The target is the flagellar protein FliT from Paucidesulfovibrio, or possibly one domain of it: MSSALELLEQATCTAQEEMRLLREGDLDGAAELARRREFLVAESWRLRDESVEKRMLEALQRLQDLHQGIVGEARRQREDVRQELQQLQGKRKRSVAYGSQRRHPGAGMPRFVNRMG

The starting binder is a nanobody, numbered sequentially along its chain: QVQLQESGGGLVQAGGSLRLSCAASGTIFSPAFSGWYRQAPGKERELVASISDRGSTNYADSVKGRFTISRDNAKNTVYLQMNSLKPEDTAVYYCAVLSFRGGAGLGFLLYWGQGTQVTVSS

Here is the predicted structure of the unmutated complex.
Amino acid sequence: MSSALELLEQATCTAQEEMRLLREGDLDGAAELARRREFLVAESWRLRDESVEKRMLEALQRLQDLHQGIVGEARRQREDVRQELQQLQGKRKRSVAYGSQRRHPGAGMPRFVNRMG
Amino acid sequence: QVQLQESGGGLVQAGGSLRLSCAASGTIFSPAFSGWYRQAPGKERELVASISDRGSTNYADSVKGRFTISRDNAKNTVYLQMNSLKPEDTAVYYCAVLSFRGGAGLGFLLYWGQGTQVTVSS
């Protein structure tokens, strides 16, 4: 098995572990694995061998599919944190007796912050 | 949301020619790889032809000398000229493009088209 294909298999295993850490709420651990996964992918392409090109593209497709799940789970975890913060902010807003305007979530939903960038 | 659209497939008699086109609905920045794959019923998808960002080409042995891949970067389109078609070339043909620009969080974007049917009758 070529070095490039081995690196992609390692990236896939890393992505599966990343998902497990996200489901456990270990966001820092998941972010560290995401950086490792990105490195493994970049290195695999640098070392690519034309004889395994088809298998590399199949592995990249699998990884892209896993990543869609990872993004969904990360979004779910971020939403959980946002709701907890709203509960705390609601308690503080009750103690600040503004007399005119009900609060407005004018900024919209918080964006997911990609710690790898 | 860039998507790839294949066109140019259809029914053709053996010995005939078809030209497949693969156009992106938006900009794919700096494609590192563009390729055509095909899948016949009951068979695994196989690489037919590929072209790199430097113009290096690769062909399956079964199509060498009959098929030619090319790329028009200005139009963001990949072509497959298929000559001397045989019934064995009957398959759904898929375009694939890989870019290492974009894909935040993942580091790459791999695009596949939906496929175009090529049927070669004897």

Every structure and binding effect described here is a computer prediction, not a measurement.

The nanobody lies against a largely helical surface. Its A32 and F33 in CDR1, and L98 and F100 in CDR3, gather around target W45. Further along CDR3, L106, F108 and L110 cover a stretch from target L57 to H67. Framework Y37 rests against target K54 and L57, and S50 in CDR2 hydrogen-bonds to target E53. Each mutant is compared with the parent sequence, the best design up to that point.

## Mutant 1: S56H/L106Y/F108E/L110N

S56 in CDR2 grazes target E50. In CDR3, L106 meets target L63, Q64 and H67, F108 covers target V41, L60, L63 and Q64, and L110 lies along target L57, L60 and Q61.

The set is expected to hurt binding badly, and no reliable pose emerges. Putting polar groups on a hydrophobic patch is a plausible cause, though no mutation can be singled out.

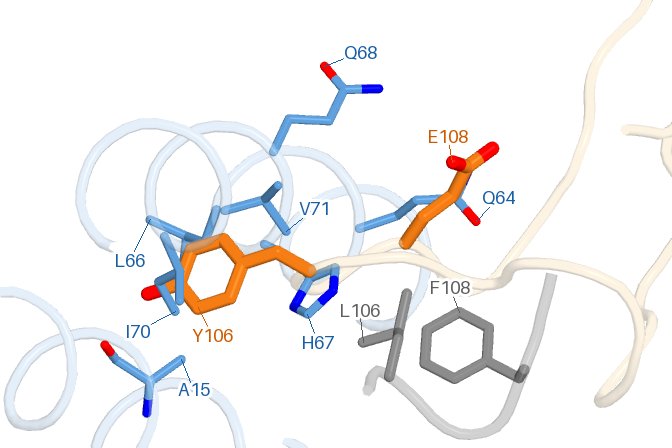
L106Y and F108E overlaid on the parent pose near target Q64 and H67, with old side chains gray, new ones orange and target residues blue. Here and below, any dashes link polar atoms that lie close in one sampled model; the text follows the consensus of the predictions, so the two can differ.

## Mutant 2: S56N

Here only S56, in faint contact with target E50, changes.

Predicted binding stays about level, so the parent sequence stands. N56 hydrogen-bonds to target E50, while binder F33 loses contact with target E53. A bond at the edge of the interface probably gains little over bonding with water.

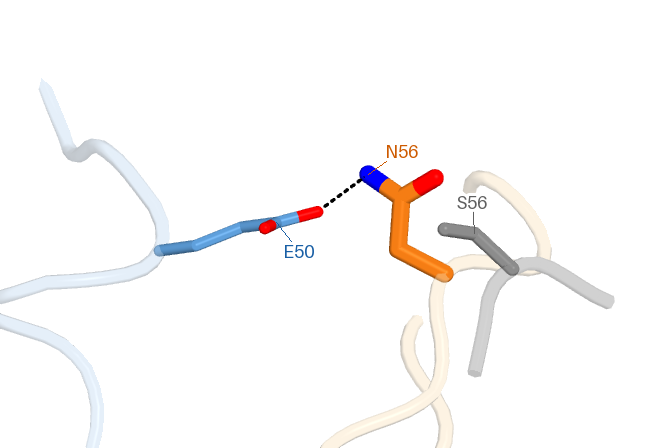
S56N beside target E50.

## Mutant 3: L109N

L109 in CDR3 only brushes target Q64.

The mutation is expected to help, and this becomes the parent sequence. N109 touches target Q64 just as lightly, so its contacts do not explain the gain. A polar side chain may simply suit a position that buries little against the target.

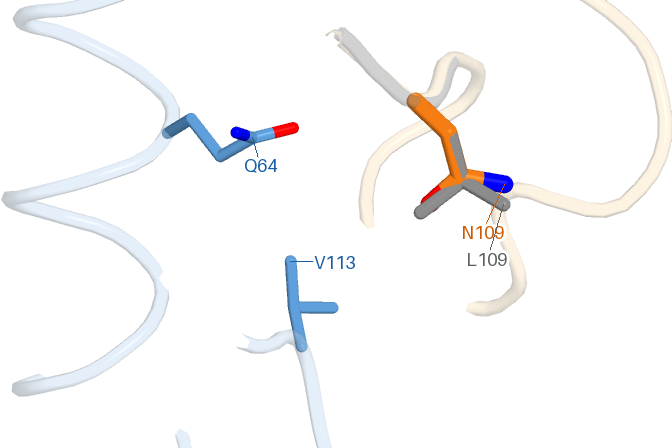
L109N with target Q64 and V113.

## Mutant 4: F33K/F100Q/G105K/L106R

F33 sits against target W45, E53 and L57, and F100 also meets that tryptophan. The G105 backbone hydrogen-bonds to target R37 and H67, while L106 rests on target Q64 and H67.

Binding is expected to suffer severely, with no dependable placement of the nanobody. Removing both rings from target W45 and adding positive charge near target R37 could each contribute.

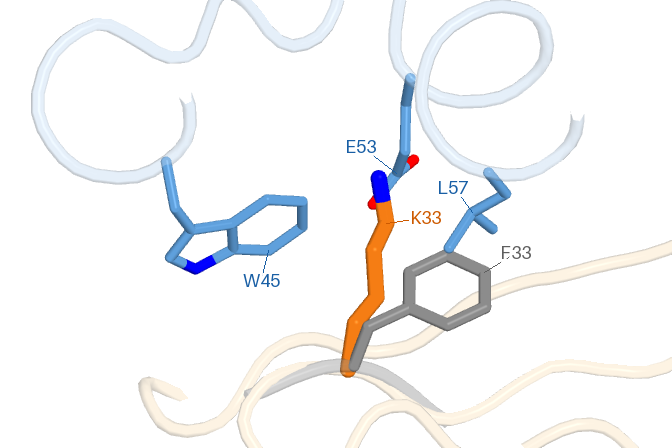
F33K overlaid on the parent pose with target W45, E53 and L57.

## Mutant 5: F33V

This mutation alone replaces the CDR1 ring that spans target W45, E53 and L57.

It is expected to hurt, and F33 stays. V33 still reaches target W45 and L57 but not E53, and new contacts elsewhere, such as binder L47 with target K54, do not compensate. Valine probably fills this space less well than an aromatic ring.

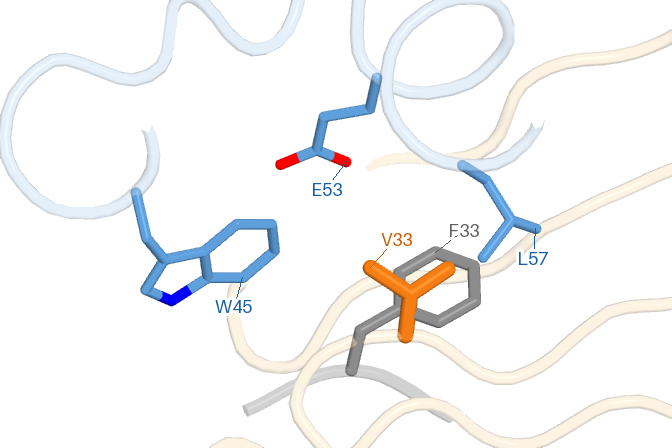
F33V among target W45, E53 and L57.

## Mutant 6: N58R/F100K/G105L/F108V

N58, in CDR2, skims target E53. In CDR3, F100 leans on target W45, G105 makes backbone bonds to target R37 and H67, and F108 covers the patch around target V41 and L60.

These mutations are expected to hurt greatly, and the model finds no trustworthy pose. Lost aromatic surface or a stiffer loop without its glycine might be responsible.

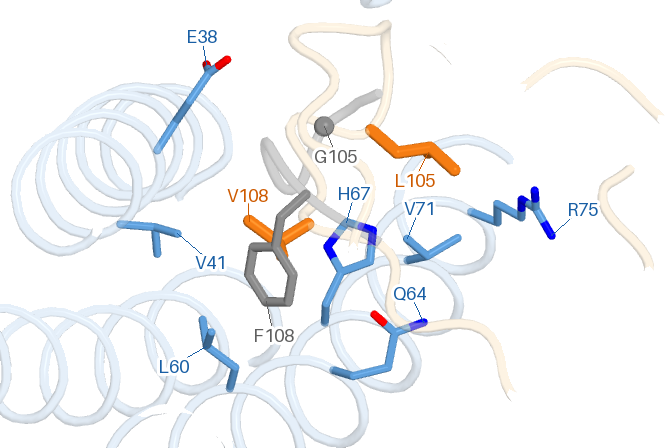
F108V and G105L near target V41, L60, Q64 and H67.

## Mutant 7: S30N/A32V/F33Y/A104S

In CDR1, S30 has no stable target contact, A32 touches target W45, and F33 spans target W45, E53 and L57. A104 in CDR3 grazes target H67.

Together they are expected to help, and all four join L109N in the parent sequence. V32 and Y33 both contact target W45, and Y33 keeps target L57. N30 remains free, while S104 brushes target E38. A fuller fit around the tryptophan is a reasonable guess, but the credit belongs to the set.

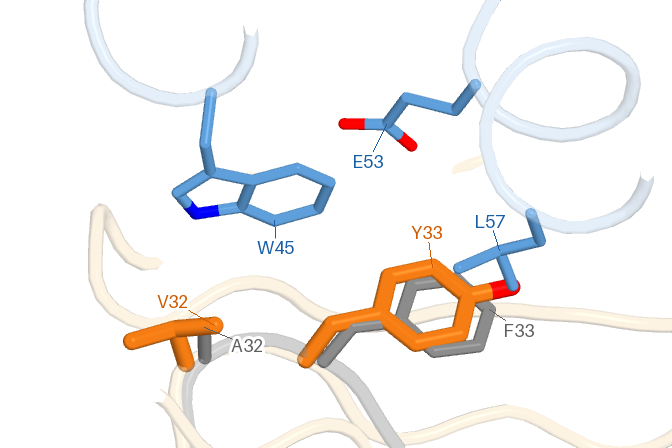
F33Y and A32V with target W45, E53 and L57.

## Mutant 8: S56F

In the current parent sequence, S56 hydrogen-bonds to target E50.

Phenylalanine is expected to hurt, so serine remains. The ring lies against target D49, E50 and E53, all acidic, and cannot replace the hydrogen bond. Since asparagine was tolerated, this position seems to prefer a small polar group.

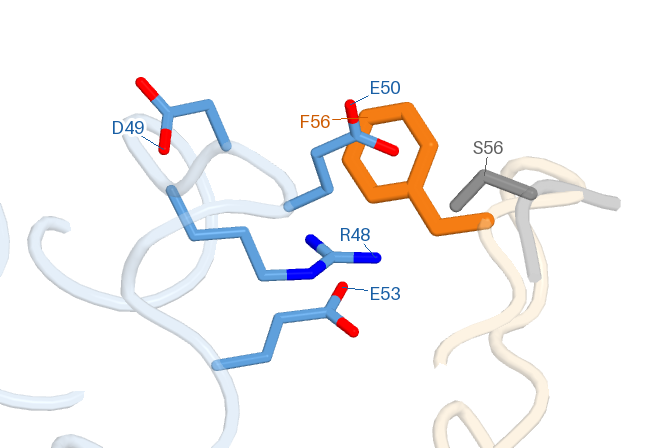
S56F near target R48, D49, E50 and E53.

## Mutant 9: F100V

F100 in CDR3 now bridges target V41 and W45.

The expected harm to binding is large. V100 keeps target W45 but loses V41, and a new backbone bond from binder G105 to target E38 does not make up for it. Valine is hydrophobic too, so the ring's reach and flat face are probably what matter.

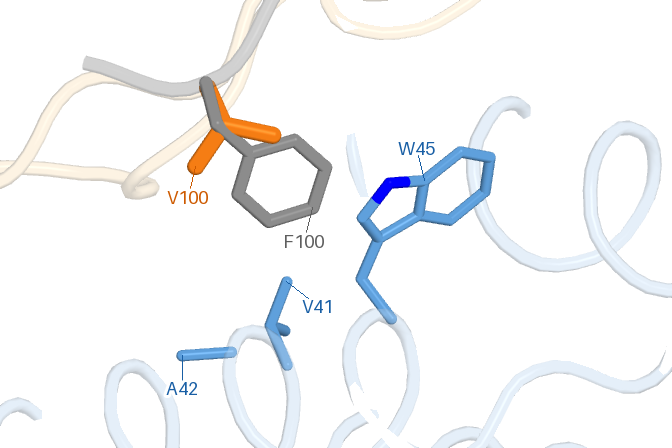
F100V with target V41, A42 and W45.

## Mutant 10: R54P/F100L/L106I/F108S

R54 in CDR2 sits close to another positive charge, target R48. F100 bridges target V41 and W45, L106 meets target Q64 and H67, and F108 covers target V41, L60, L63 and Q64.

This combination is expected to hurt heavily and yields no credible pose. Any relief of charge repulsion is probably outweighed by the loss of both CDR3 rings, though the effects cannot be separated.

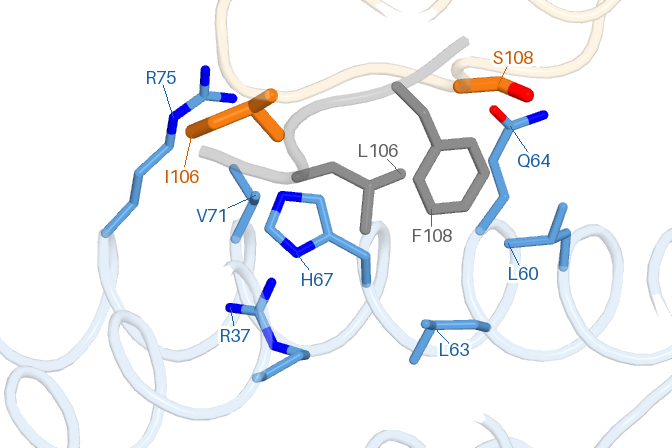
L106I and F108S overlaid on the parent pose near target L60, L63, Q64 and H67.

## Mutant 11: D53E

Binder D53, in CDR2, forms a salt bridge with target R48.

The mutation is expected to make little difference and is not kept. Binder E53 forms the same bridge, suggesting that the flexible arginine accommodates either length of acid.

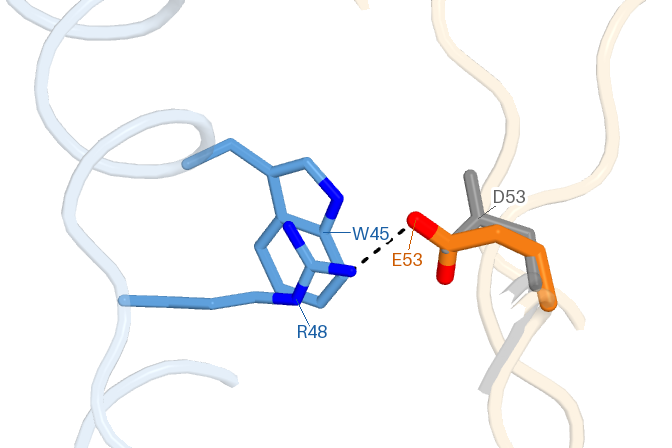
D53E with target W45 and R48.

## Mutant 12: S52Y

S52 in CDR2 makes only glancing contact with target R48.

Tyrosine is expected to help, and it enters the parent sequence. Its ring lies against target W45, R48 and E50, and it hydrogen-bonds to target E53, which binder L47 now also touches. It probably fills space that serine left empty, offering a ring to the tryptophan and a hydroxyl to the acid.

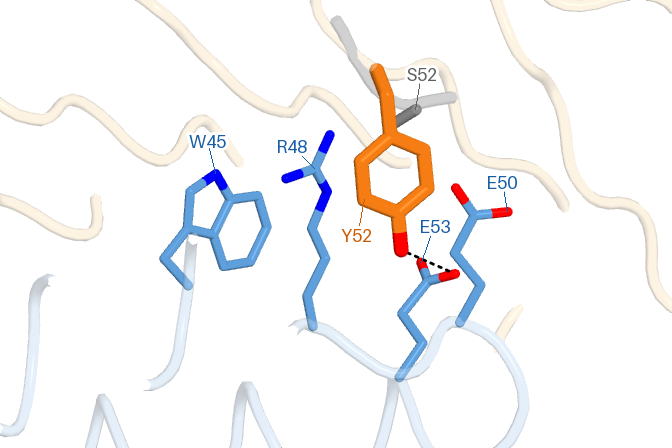
S52Y among target W45, R48, E50 and E53.

## Mutant 13: D53T/F100W/F108R/L110I

Binder D53 now only grazes target R48. F100 and F108 cover the hydrophobic surface around target V41, W45 and L60. L110 contacts target Q61, and its backbone bonds to target Q64.

Predicted binding falls sharply, with no settled pose. Arginine beside the target's leucines is a likely liability, and tryptophan may crowd position 100, but neither is tested alone.

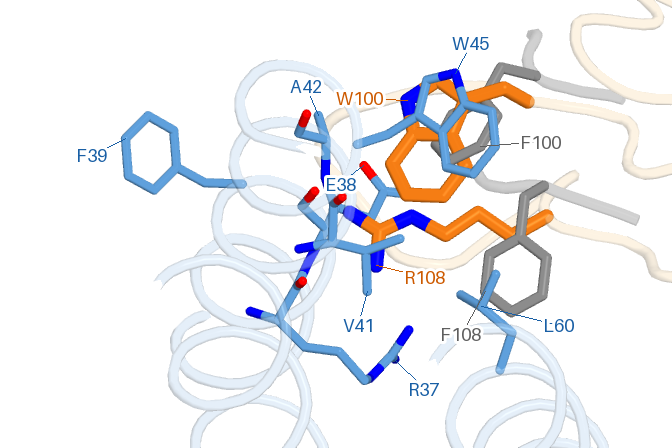
F100W and F108R overlaid on the parent pose near target R37, V41, W45 and L60.

## Mutant 14: R101S

R101 in CDR3 has no lasting contact with the target.

The expected effect is negligible, and the parent sequence is unchanged. S101 makes no steady contact either, which fits a side chain facing solvent.

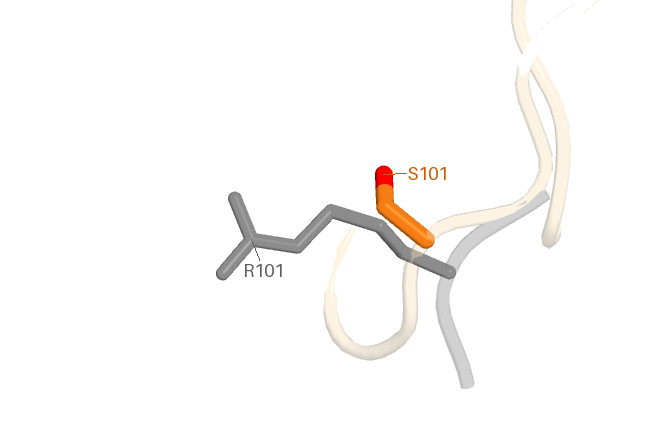
R101S, with no target residue near enough to be drawn.

## Mutant 15: L98E

L98, near the start of CDR3, nestles against target W45 and L60.

Glutamate is expected to hurt severely, leaving no convincing pose. The likely reason is that a carboxylate buried between these hydrophobic residues would lose its water without gaining a charged partner.

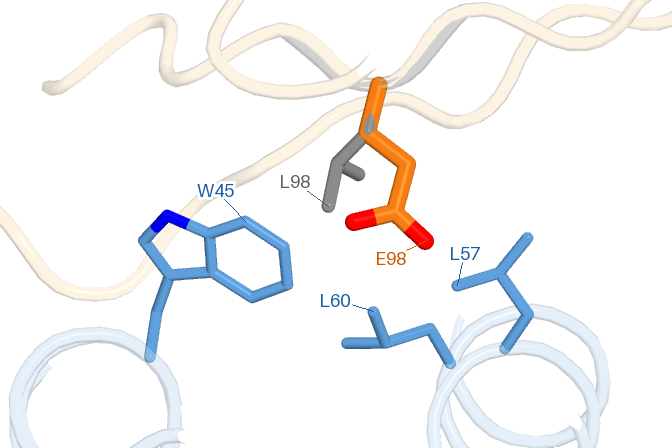
L98E overlaid on the parent pose with target W45, L57 and L60.

## Mutant 16: L110E

L110 in CDR3 rests against target Q61, with a backbone hydrogen bond to target Q64.

This mutation is expected to hurt a great deal, and the binder's placement becomes uncertain. Glutamate could in principle keep the backbone bond, so the trouble probably lies in its charge, close to target L57 and L60.

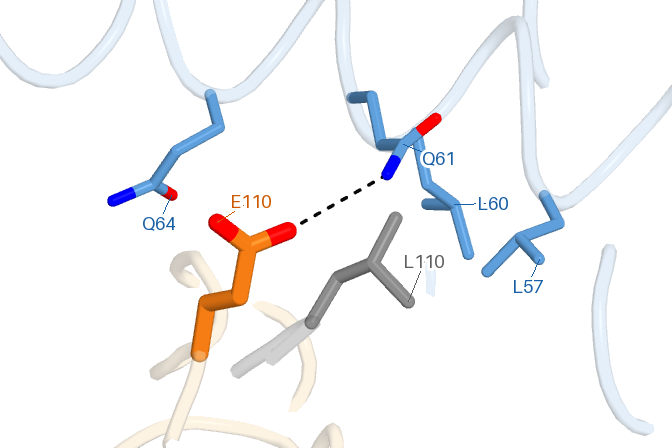
L110E near target L57, L60, Q61 and Q64.

## The final design

The best design is mutant 12, which carries S30N/A32V/F33Y/S52Y/A104S/L109N: QVQLQESGGGLVQAGGSLRLSCAASGTIFNPVYSGWYRQAPGKERELVASIYDRGSTNYADSVKGRFTISRDNAKNTVYLQMNSLKPEDTAVYYCAVLSFRGGSGLGFNLYWGQGTQVTVSS

Its predicted binding is far better than that of the start, and its interface is modelled with confidence. Binder Y33, S50, Y52 and N58 all hydrogen-bond to target E53, and framework E44 forms a salt bridge with target K54.

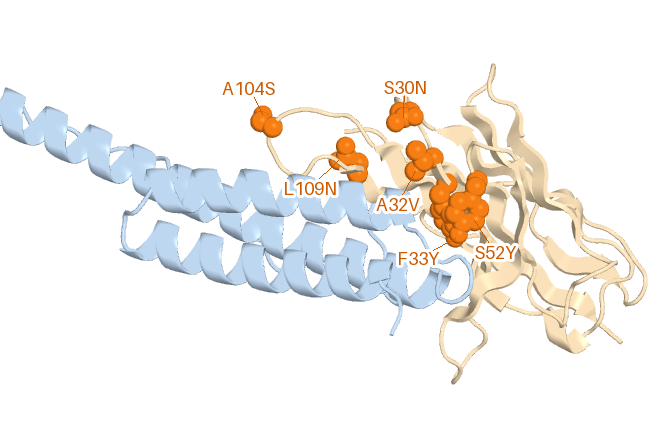
The whole final complex, with the target pale blue, the binder pale orange and side chains that differ from the start as orange spheres.

## What this target wants

The predictions favor a hydrophobic core around target V41, W45, L57 and L60. On the binder, that means aromatic rings at 33 and 100, leucine at 98, and tyrosine at 52, where it reaches both target W45 and E53. L110 is worth keeping alongside. L106, F108 and the backbone bonding of G105 also appear to carry the interface, though these positions were only changed in combinations.

At the rim, the predictions favor polar side chains: hydrogen-bond donors toward target E53, serine or asparagine at binder 56, and asparagine at 109. Binder 53 accepts either acid, and 101 tolerates serine. The changes to avoid are shrinking the rings at 33 or 100 to valine, placing a negative charge at 98 or 110, and pushing a nonpolar ring from 56 into the target's acidic patch.